Scientist: The target is a thioredoxin from Flavobacteriaceae: MKKILFILLFTVFTSINGIAQGLTWHTNMDEAFDIAAKEEKPLMLFFTGSDWCGWCIKLQNEVFKTADFKKWAKDNVVLVELDYPKRTPQAQELKTQNYELQRMFNVRGYPTVFFANPQNMAEGKKNLNSLGSTGFVRGGAEKWLAVANNIIKK

The starting binder is a nanobody, numbered sequentially along its chain: QVQLQESGGGLVQPGGSLRLSCTASESILRFDSVGWYRQISGKERELVARIIIASGATDYSDSVKGRFTITRDNTKNTVYLQMNSLKRGDTAVYYCNAANPTRDFALNIWGQGTQVTVSS

Predicted starting complex, target first:
Amino acid sequence: MKKILFILLFTVFTSINGIAQGLTWHTNMDEAFDIAAKEEKPLMLFFTGSDWCGWCIKLQNEVFKTADFKKWAKDNVVLVELDYPKRTPQAQELKTQNYELQRMFNVRGYPTVFFANPQNMAEGKKNLNSLGSTGFVRGGAEKWLAVANNIIKK
Amino acid sequence: QVQLQESGGGLVQPGGSLRLSCTASESILRFDSVGWYRQISGKERELVARIIIASGATDYSDSVKGRFTITRDNTKNTVYLQMNSLKRGDTAVYYCNAANPTRDFALNIWGQGTQVTVSS
Repeated sequence: MKKILFILLFTVFTSINGIAQGLTWHTNMDEAFDIAAKEEKPLMLFFTGSDWCGWCIKLQNEVFKTADFKKWAKDNVVLVELDYPKRTPQAQELKTQNYELQRMFNVRGYPTVFFANPQNMAEGKKNLNSLGSTGFVRGGAEKWLAVANNIIKK
Repeated sequence: QVQLQESGGGLVQPGGSLRLSCTASESILRFDSVGWYRQISGKERELVARIIIASGATDYSDSVKGRFTITRDNTKNTVYLQMNSLKRGDTAVYYCNAANPTRDFALNIWGQGTQVTVSS
């Protein structure tokens, strides 16, 4: 009885820790929207070129891969990667989604990071209420997060 | 990002008029629609009036039809709301809006809002 209870408590504890590991970058905007609306968090849309954009890679290495960003992101946003590869194959549905989002946000350069509040509307319409945008910010995670926090706390 | 700046709000008596202006930091021609929403205290933000940029078509809420007129000046990147025959129920914060929809989503850009108070 005590050994079974101890095992159950241990497995529950490890399951919670396993769920807390890693940071989820969504690629499906519809799924990300629904999660963000349910959790009452803004979406963070990362417009990137994974196989060609040097500044995008620099932003990822200096900010998005840091412990400070991962902690902040888990608590504050729902992350979406919107990739525009030049040499890597991409499923047609994903390519179409990302093209439409690029046009909608009028993205003209990479990296671009947009923040928006999700809002469900009548007739199943999904609104994205823009909070603002940023790109690469000199000074690492601390400086980048200061800019991001100023945008999302509007 | 594009910024929208409202002006022209204030205090007015019932039956009076106000003209709101919204100036965009970029050409309004890049948007699918521009217009005005309002938030009455304690209520959700609601459409007041909008212009579809490509066609020039206008859309009004039933509560303001015949009293409010939306117009634009593309050369000034400005949208106007002429509000006539104002009622106490028109008291709200008025927000400029610019929107770019897709089939499944609509991007909305908002101004900071301007207060309109209809009171004697």

How does it sit?

Colleague: Mostly through CDR3. Binder residues 106 and 108 form backbone hydrogen bonds along a target strand, at Lys126, Leu128 and Ser130. The binder's Phe105 and Leu107 lie against nearby helices, while CDR1 and the framework add peripheral contacts. All structures and binding outcomes here are computed estimates, not measurements.

Scientist: What happens with binder Leu107 to Lys?

Colleague: Computed binding falls sharply. Leucine rests on the target's Met104 and Phe105, whereas the lysine variant has no reliable pose. A charge is probably costly on that hydrophobic patch.

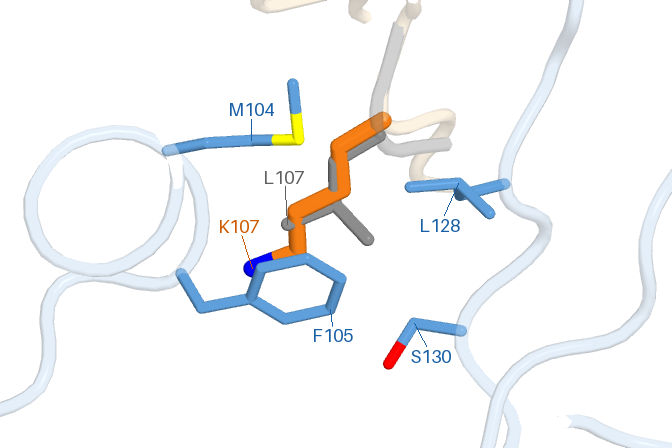
Leu107 to Lys near target Met104, Phe105, Leu128 and Ser130, with the old side chain gray, the new one orange and target residues blue. Dashes in these pictures mark polar contacts in a single prediction; the text goes by what most predictions agree on, which may be fewer bonds.

Scientist: And binder Phe105 to Val with Ile109 to Gln?

Colleague: The pair scores far below the start, with no dependable placement. The phenylalanine contacts target Met29, Asp30, Phe33, Met104, Lys126 and Leu128, while the isoleucine only grazes Ser130. Losing the ring seems the likelier cause, but the replacements aren't separated.

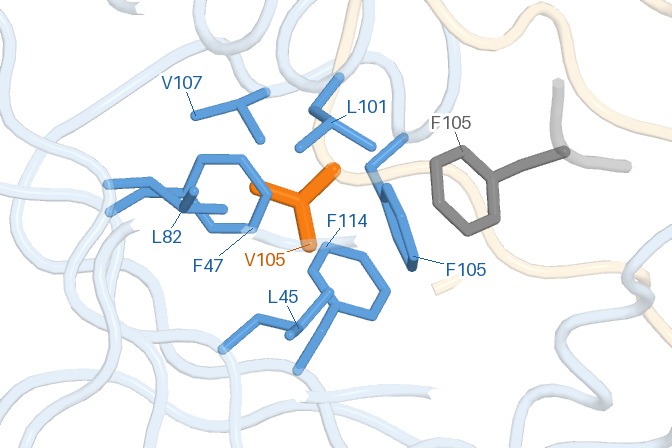
Phe105 to Val, laid onto the earlier pose, near target Phe47, Leu101, Phe105 and Phe114.

Scientist: What about binder Asp104 to Asn?

Colleague: It is predicted to be neutral. Aspartate brushes target Lys126. Asparagine hydrogen-bonds to target Asp30, and binder Leu107 picks up target Leu128, but these additions bring no clear gain, so the start remains the current lead.

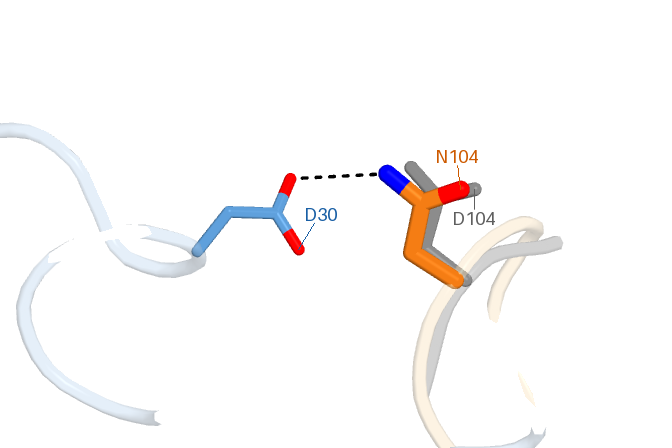
Asp104 to Asn beside target Asp30.

Scientist: How does binder Leu107 to Ile fare?

Colleague: It is predicted to be strongly deleterious. Leucine's packing on target Met104 and Phe105 gives way to an uncertain pose. Isoleucine is also hydrophobic but branches closer to the backbone, which suggests that shape matters too.

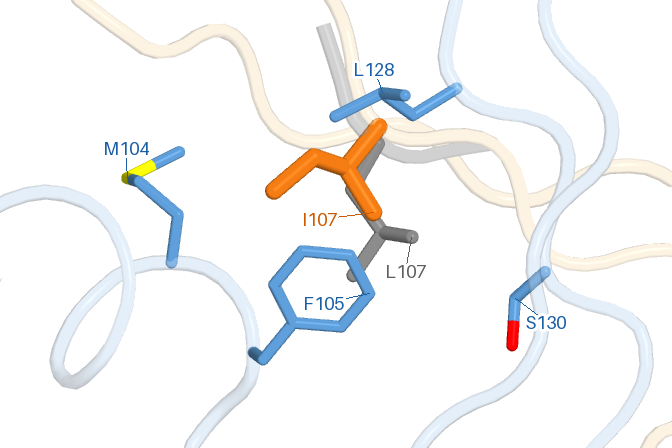
Leu107 to Ile near target Met104, Phe105, Leu128 and Ser130.

Scientist: And binder Asp104 to Ser?

Colleague: Computed binding hardly moves, and the start stays. Serine skims target Asp30 as well as Lys126, and binder Leu107 again reaches target Leu128. Position 104 seems tolerant of small polar side chains.

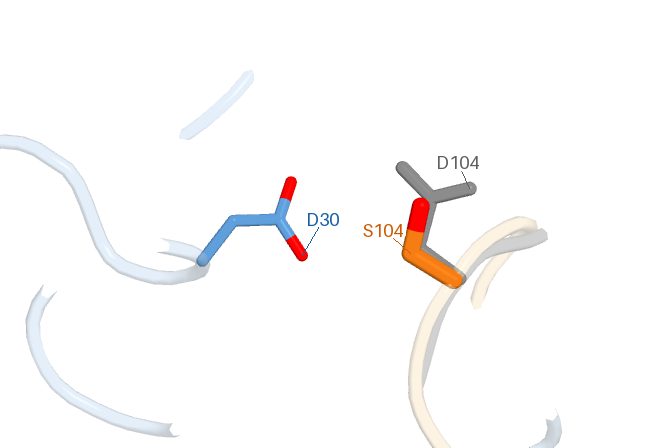
Asp104 to Ser beside target Asp30.

Scientist: What of binder Thr102 to Lys with Ile109 to Leu?

Colleague: Together they score far below the start. Threonine lies against target Glu100 and Met104, and isoleucine lightly meets Ser130, but the variant cannot be placed with confidence. A long lysine might crowd the helix, though either replacement could be responsible.

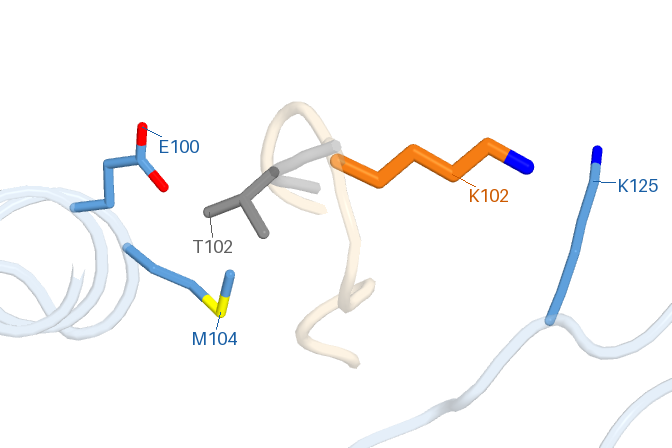
Thr102 to Lys near target Glu100, Met104 and Lys125.

Scientist: What does binder Asn108 to Gln do?

Colleague: Computed binding goes up, making this the current lead. Glutamine keeps the backbone bonds to target Leu128 and Ser130 and the packing on Asn129, and adds Asn127. Its extra methylene probably lets it reach further along the strand's polar face.

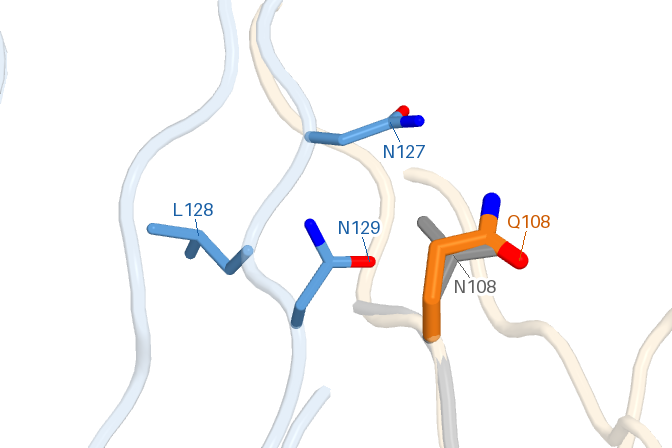
Asn108 to Gln beside target Asn127, Leu128 and Asn129.

Scientist: And binder Pro101 to Val with Arg103 to Lys?

Colleague: This scores above the current lead and takes its place. Proline only grazes target Met104, whereas valine packs on target Lys125 and makes a backbone hydrogen bond to target Arg103. Binder residue 103 trades a salt bridge with target Glu100 for a backbone bond to Lys125.

Elsewhere, binder Asp32 and Arg50 form salt bridges with target Arg103 and Glu123, respectively, and binder Asn100 settles against target Met104. Binder Gln108 loses its packing, and binder Glu26 its bond to target Asn106. Removing proline's constraint may let the loop reseat, but neither replacement can be credited alone.

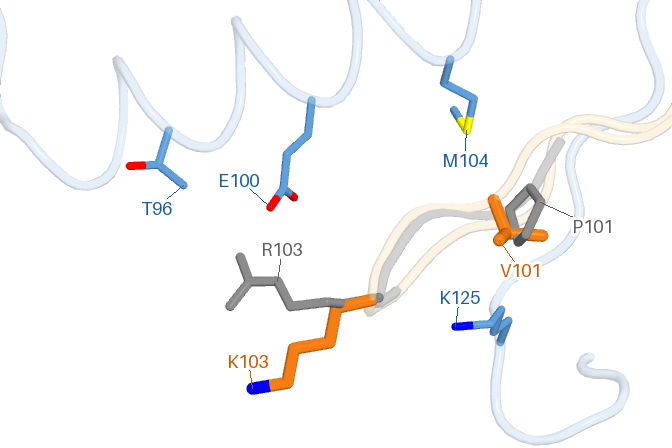
Pro101 to Val and Arg103 to Lys near target Thr96, Glu100, Met104 and Lys125.

Scientist: What about binder Leu107 to Gly?

Colleague: Computed binding drops steeply. Leucine now covers target Met104, Phe105, Leu128 and Ser130, while glycine makes only faint contact with Met104 and Leu128. The binder's Phe105 also loses target Met104, so emptying this spot seems to loosen neighbouring packing.

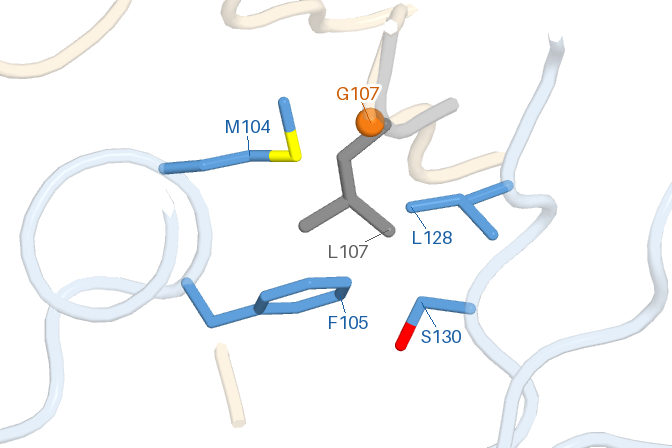
Leu107 to Gly near target Met104, Phe105, Leu128 and Ser130.

Scientist: And binder Asp32 to Asn, in CDR1?

Colleague: It is predicted to be beneficial and becomes the current lead. The salt bridge to target Arg103 disappears, and asparagine has no lasting target contact. Binder Arg50's salt bridge and Val101's backbone bond also go, and binder Asp104 nears the like-charged target Asp30. Binder Gln108 regains target Asn127, but the contacts don't really explain the gain.

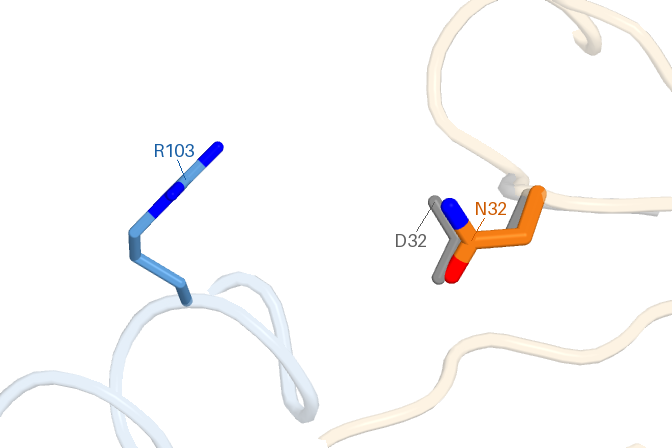
Asp32 to Asn near target Arg103.

Scientist: How about binder Asp104 to Ser with Leu107 to Glu?

Colleague: The variant scores far below the current lead. Serine keeps the backbone pairing with target Lys126 and removes the like charge near Asp30. Glutamate still meets target Met104 and Phe105 but loses Leu128 and Ser130. Since serine was neutral in the starting design, a carboxylate on the hydrophobic patch is the likelier cause.

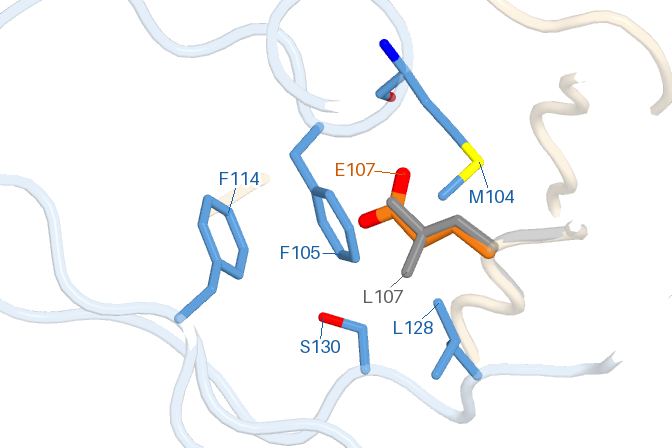
Leu107 to Glu near target Met104, Phe105, Phe114, Leu128 and Ser130.

Scientist: What happens with binder Asn100 to Tyr?

Colleague: Computed binding goes down. Both side chains lie against target Met104, but only asparagine hydrogen-bonds to its backbone. Binder Arg30 gains bonds to the backbone of target Arg103 and Met104, apparently without making up for the small amide.

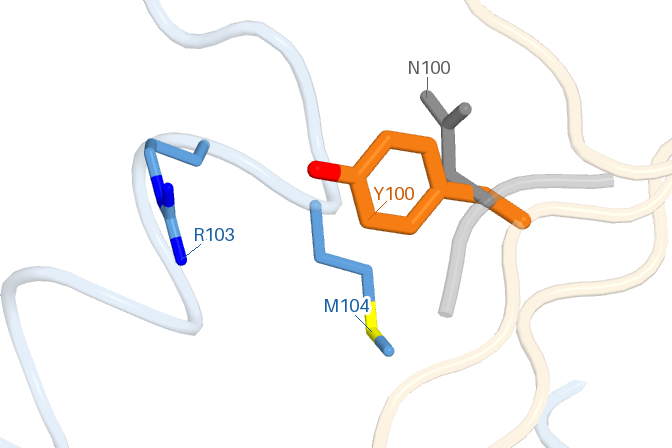
Asn100 to Tyr beside target Arg103 and Met104.

Scientist: And binder Thr102 to Pro?

Colleague: That is predicted to be highly deleterious. Proline keeps target Met104 but loses Glu100 and the backbone bond to Lys125. Binder Val101 and Lys103 let go of that lysine too. Proline restricts the backbone and lacks an amide hydrogen, so it probably unsettles this stretch.

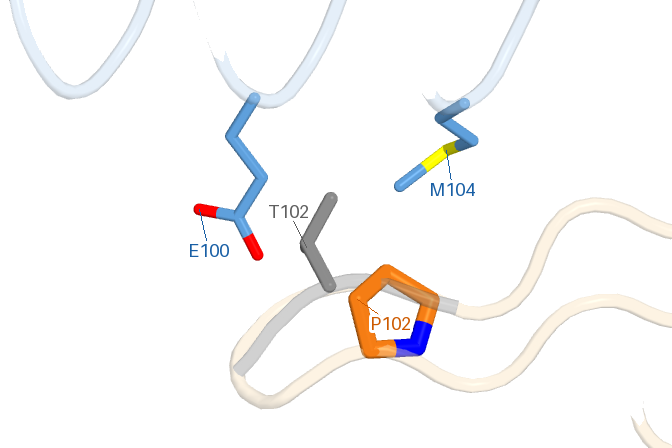
Thr102 to Pro beside target Glu100 and Met104.

Scientist: What does binder Ala106 to Phe give?

Colleague: A large fall in computed binding. The ring adds target Asn127, while packing on Lys125 and backbone bonds to Lys126 and Leu128 persist. However, binder Val101 and Thr102 lose target Lys125, and binder Asn100 loses its packing on target Met104. The bulk may displace the rest of the loop.

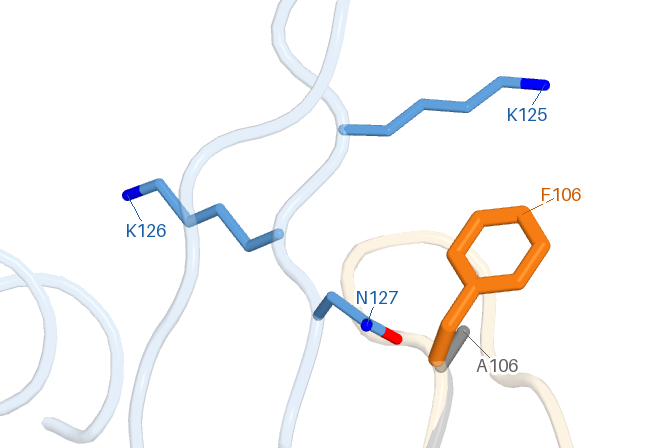
Ala106 to Phe beside target Lys125, Lys126 and Asn127.

Scientist: And binder Glu26 to Trp, in CDR1?

Colleague: It scores below the current lead. Tryptophan rests on target Asn106, which glutamate only brushes, but binder Gln1 loses its bond to target Ser130, and binder Val101 and Ala106 come off target Lys125. The new peripheral contact seems to cost others.

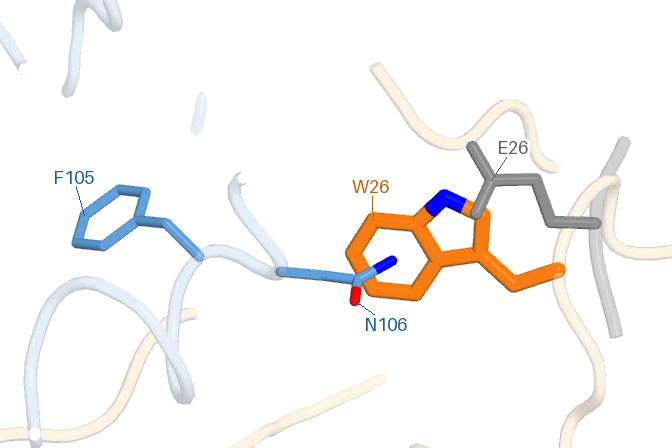
Glu26 to Trp near target Phe105 and Asn106.

Scientist: What about binder Ile109 to Leu alone?

Colleague: It is predicted to be deleterious. Leucine sits more closely on target Ser130, yet binder Gln1 loses target Gly132, and binder Val101 and Lys103 lose target Lys125. The altered branching may shift the loop, and could also have contributed to the earlier drop alongside Thr102 to Lys.

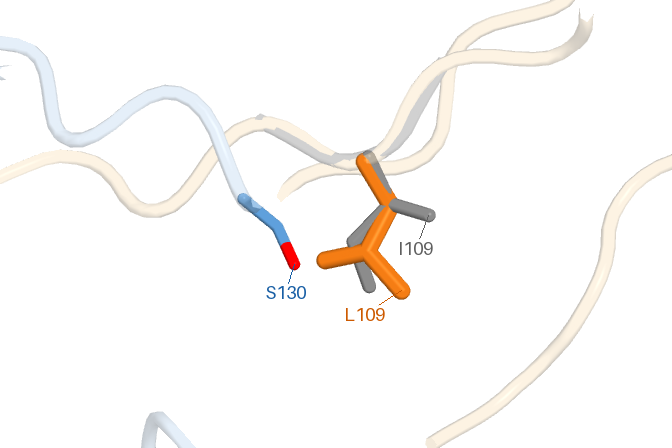
Ile109 to Leu beside target Ser130.

Scientist: Which design comes out best overall?

Colleague: The one carrying Asp32 to Asn, Pro101 to Val, Arg103 to Lys and Asn108 to Gln. Its computed binding is far above the start's, with a confidently predicted interface. Its sequence is: QVQLQESGGGLVQPGGSLRLSCTASESILRFNSVGWYRQISGKERELVARIIIASGATDYSDSVKGRFTITRDNTKNTVYLQMNSLKRGDTAVYYCNAANVTKDFALQIWGQGTQVTVSS

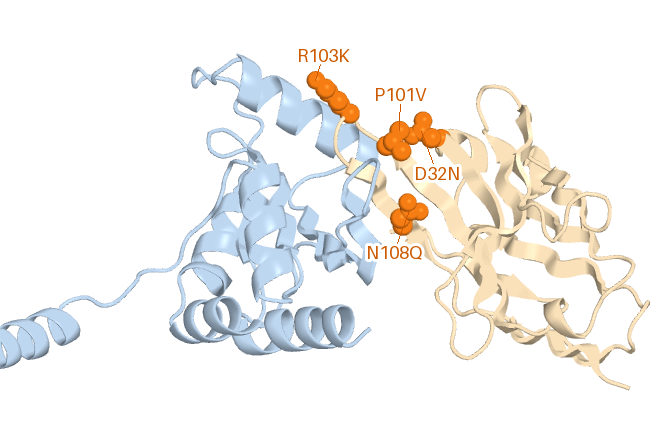
The final complex, with the target pale blue, the binder pale orange and side chains that differ from the start as orange spheres.

Scientist: So what does this target want from a binder?

Colleague: The predictions favor a CDR3 that pairs its backbone with target Lys126, Leu128 and Ser130 while covering the hydrophobic patch around target Met104. Binder position 107 calls for leucine, since charge, different branching and loss of the side chain all score poorly. The aromatic ring at binder 105 looks central too, though it was never replaced alone.

Around that core, the binder is predicted to do best with asparagine at 100, threonine at 102, a small alanine at 106, glutamine at 108 and isoleucine at 109. Valine at 101 and lysine at 103 are favored as a pair, neutral asparagine is preferred at 32, and 104 tolerates small polar residues. The predictions argue against proline at 102 and large rings at 26, 100 or 106. An added contact tends not to pay when it loosens the loop's hold on target Lys125.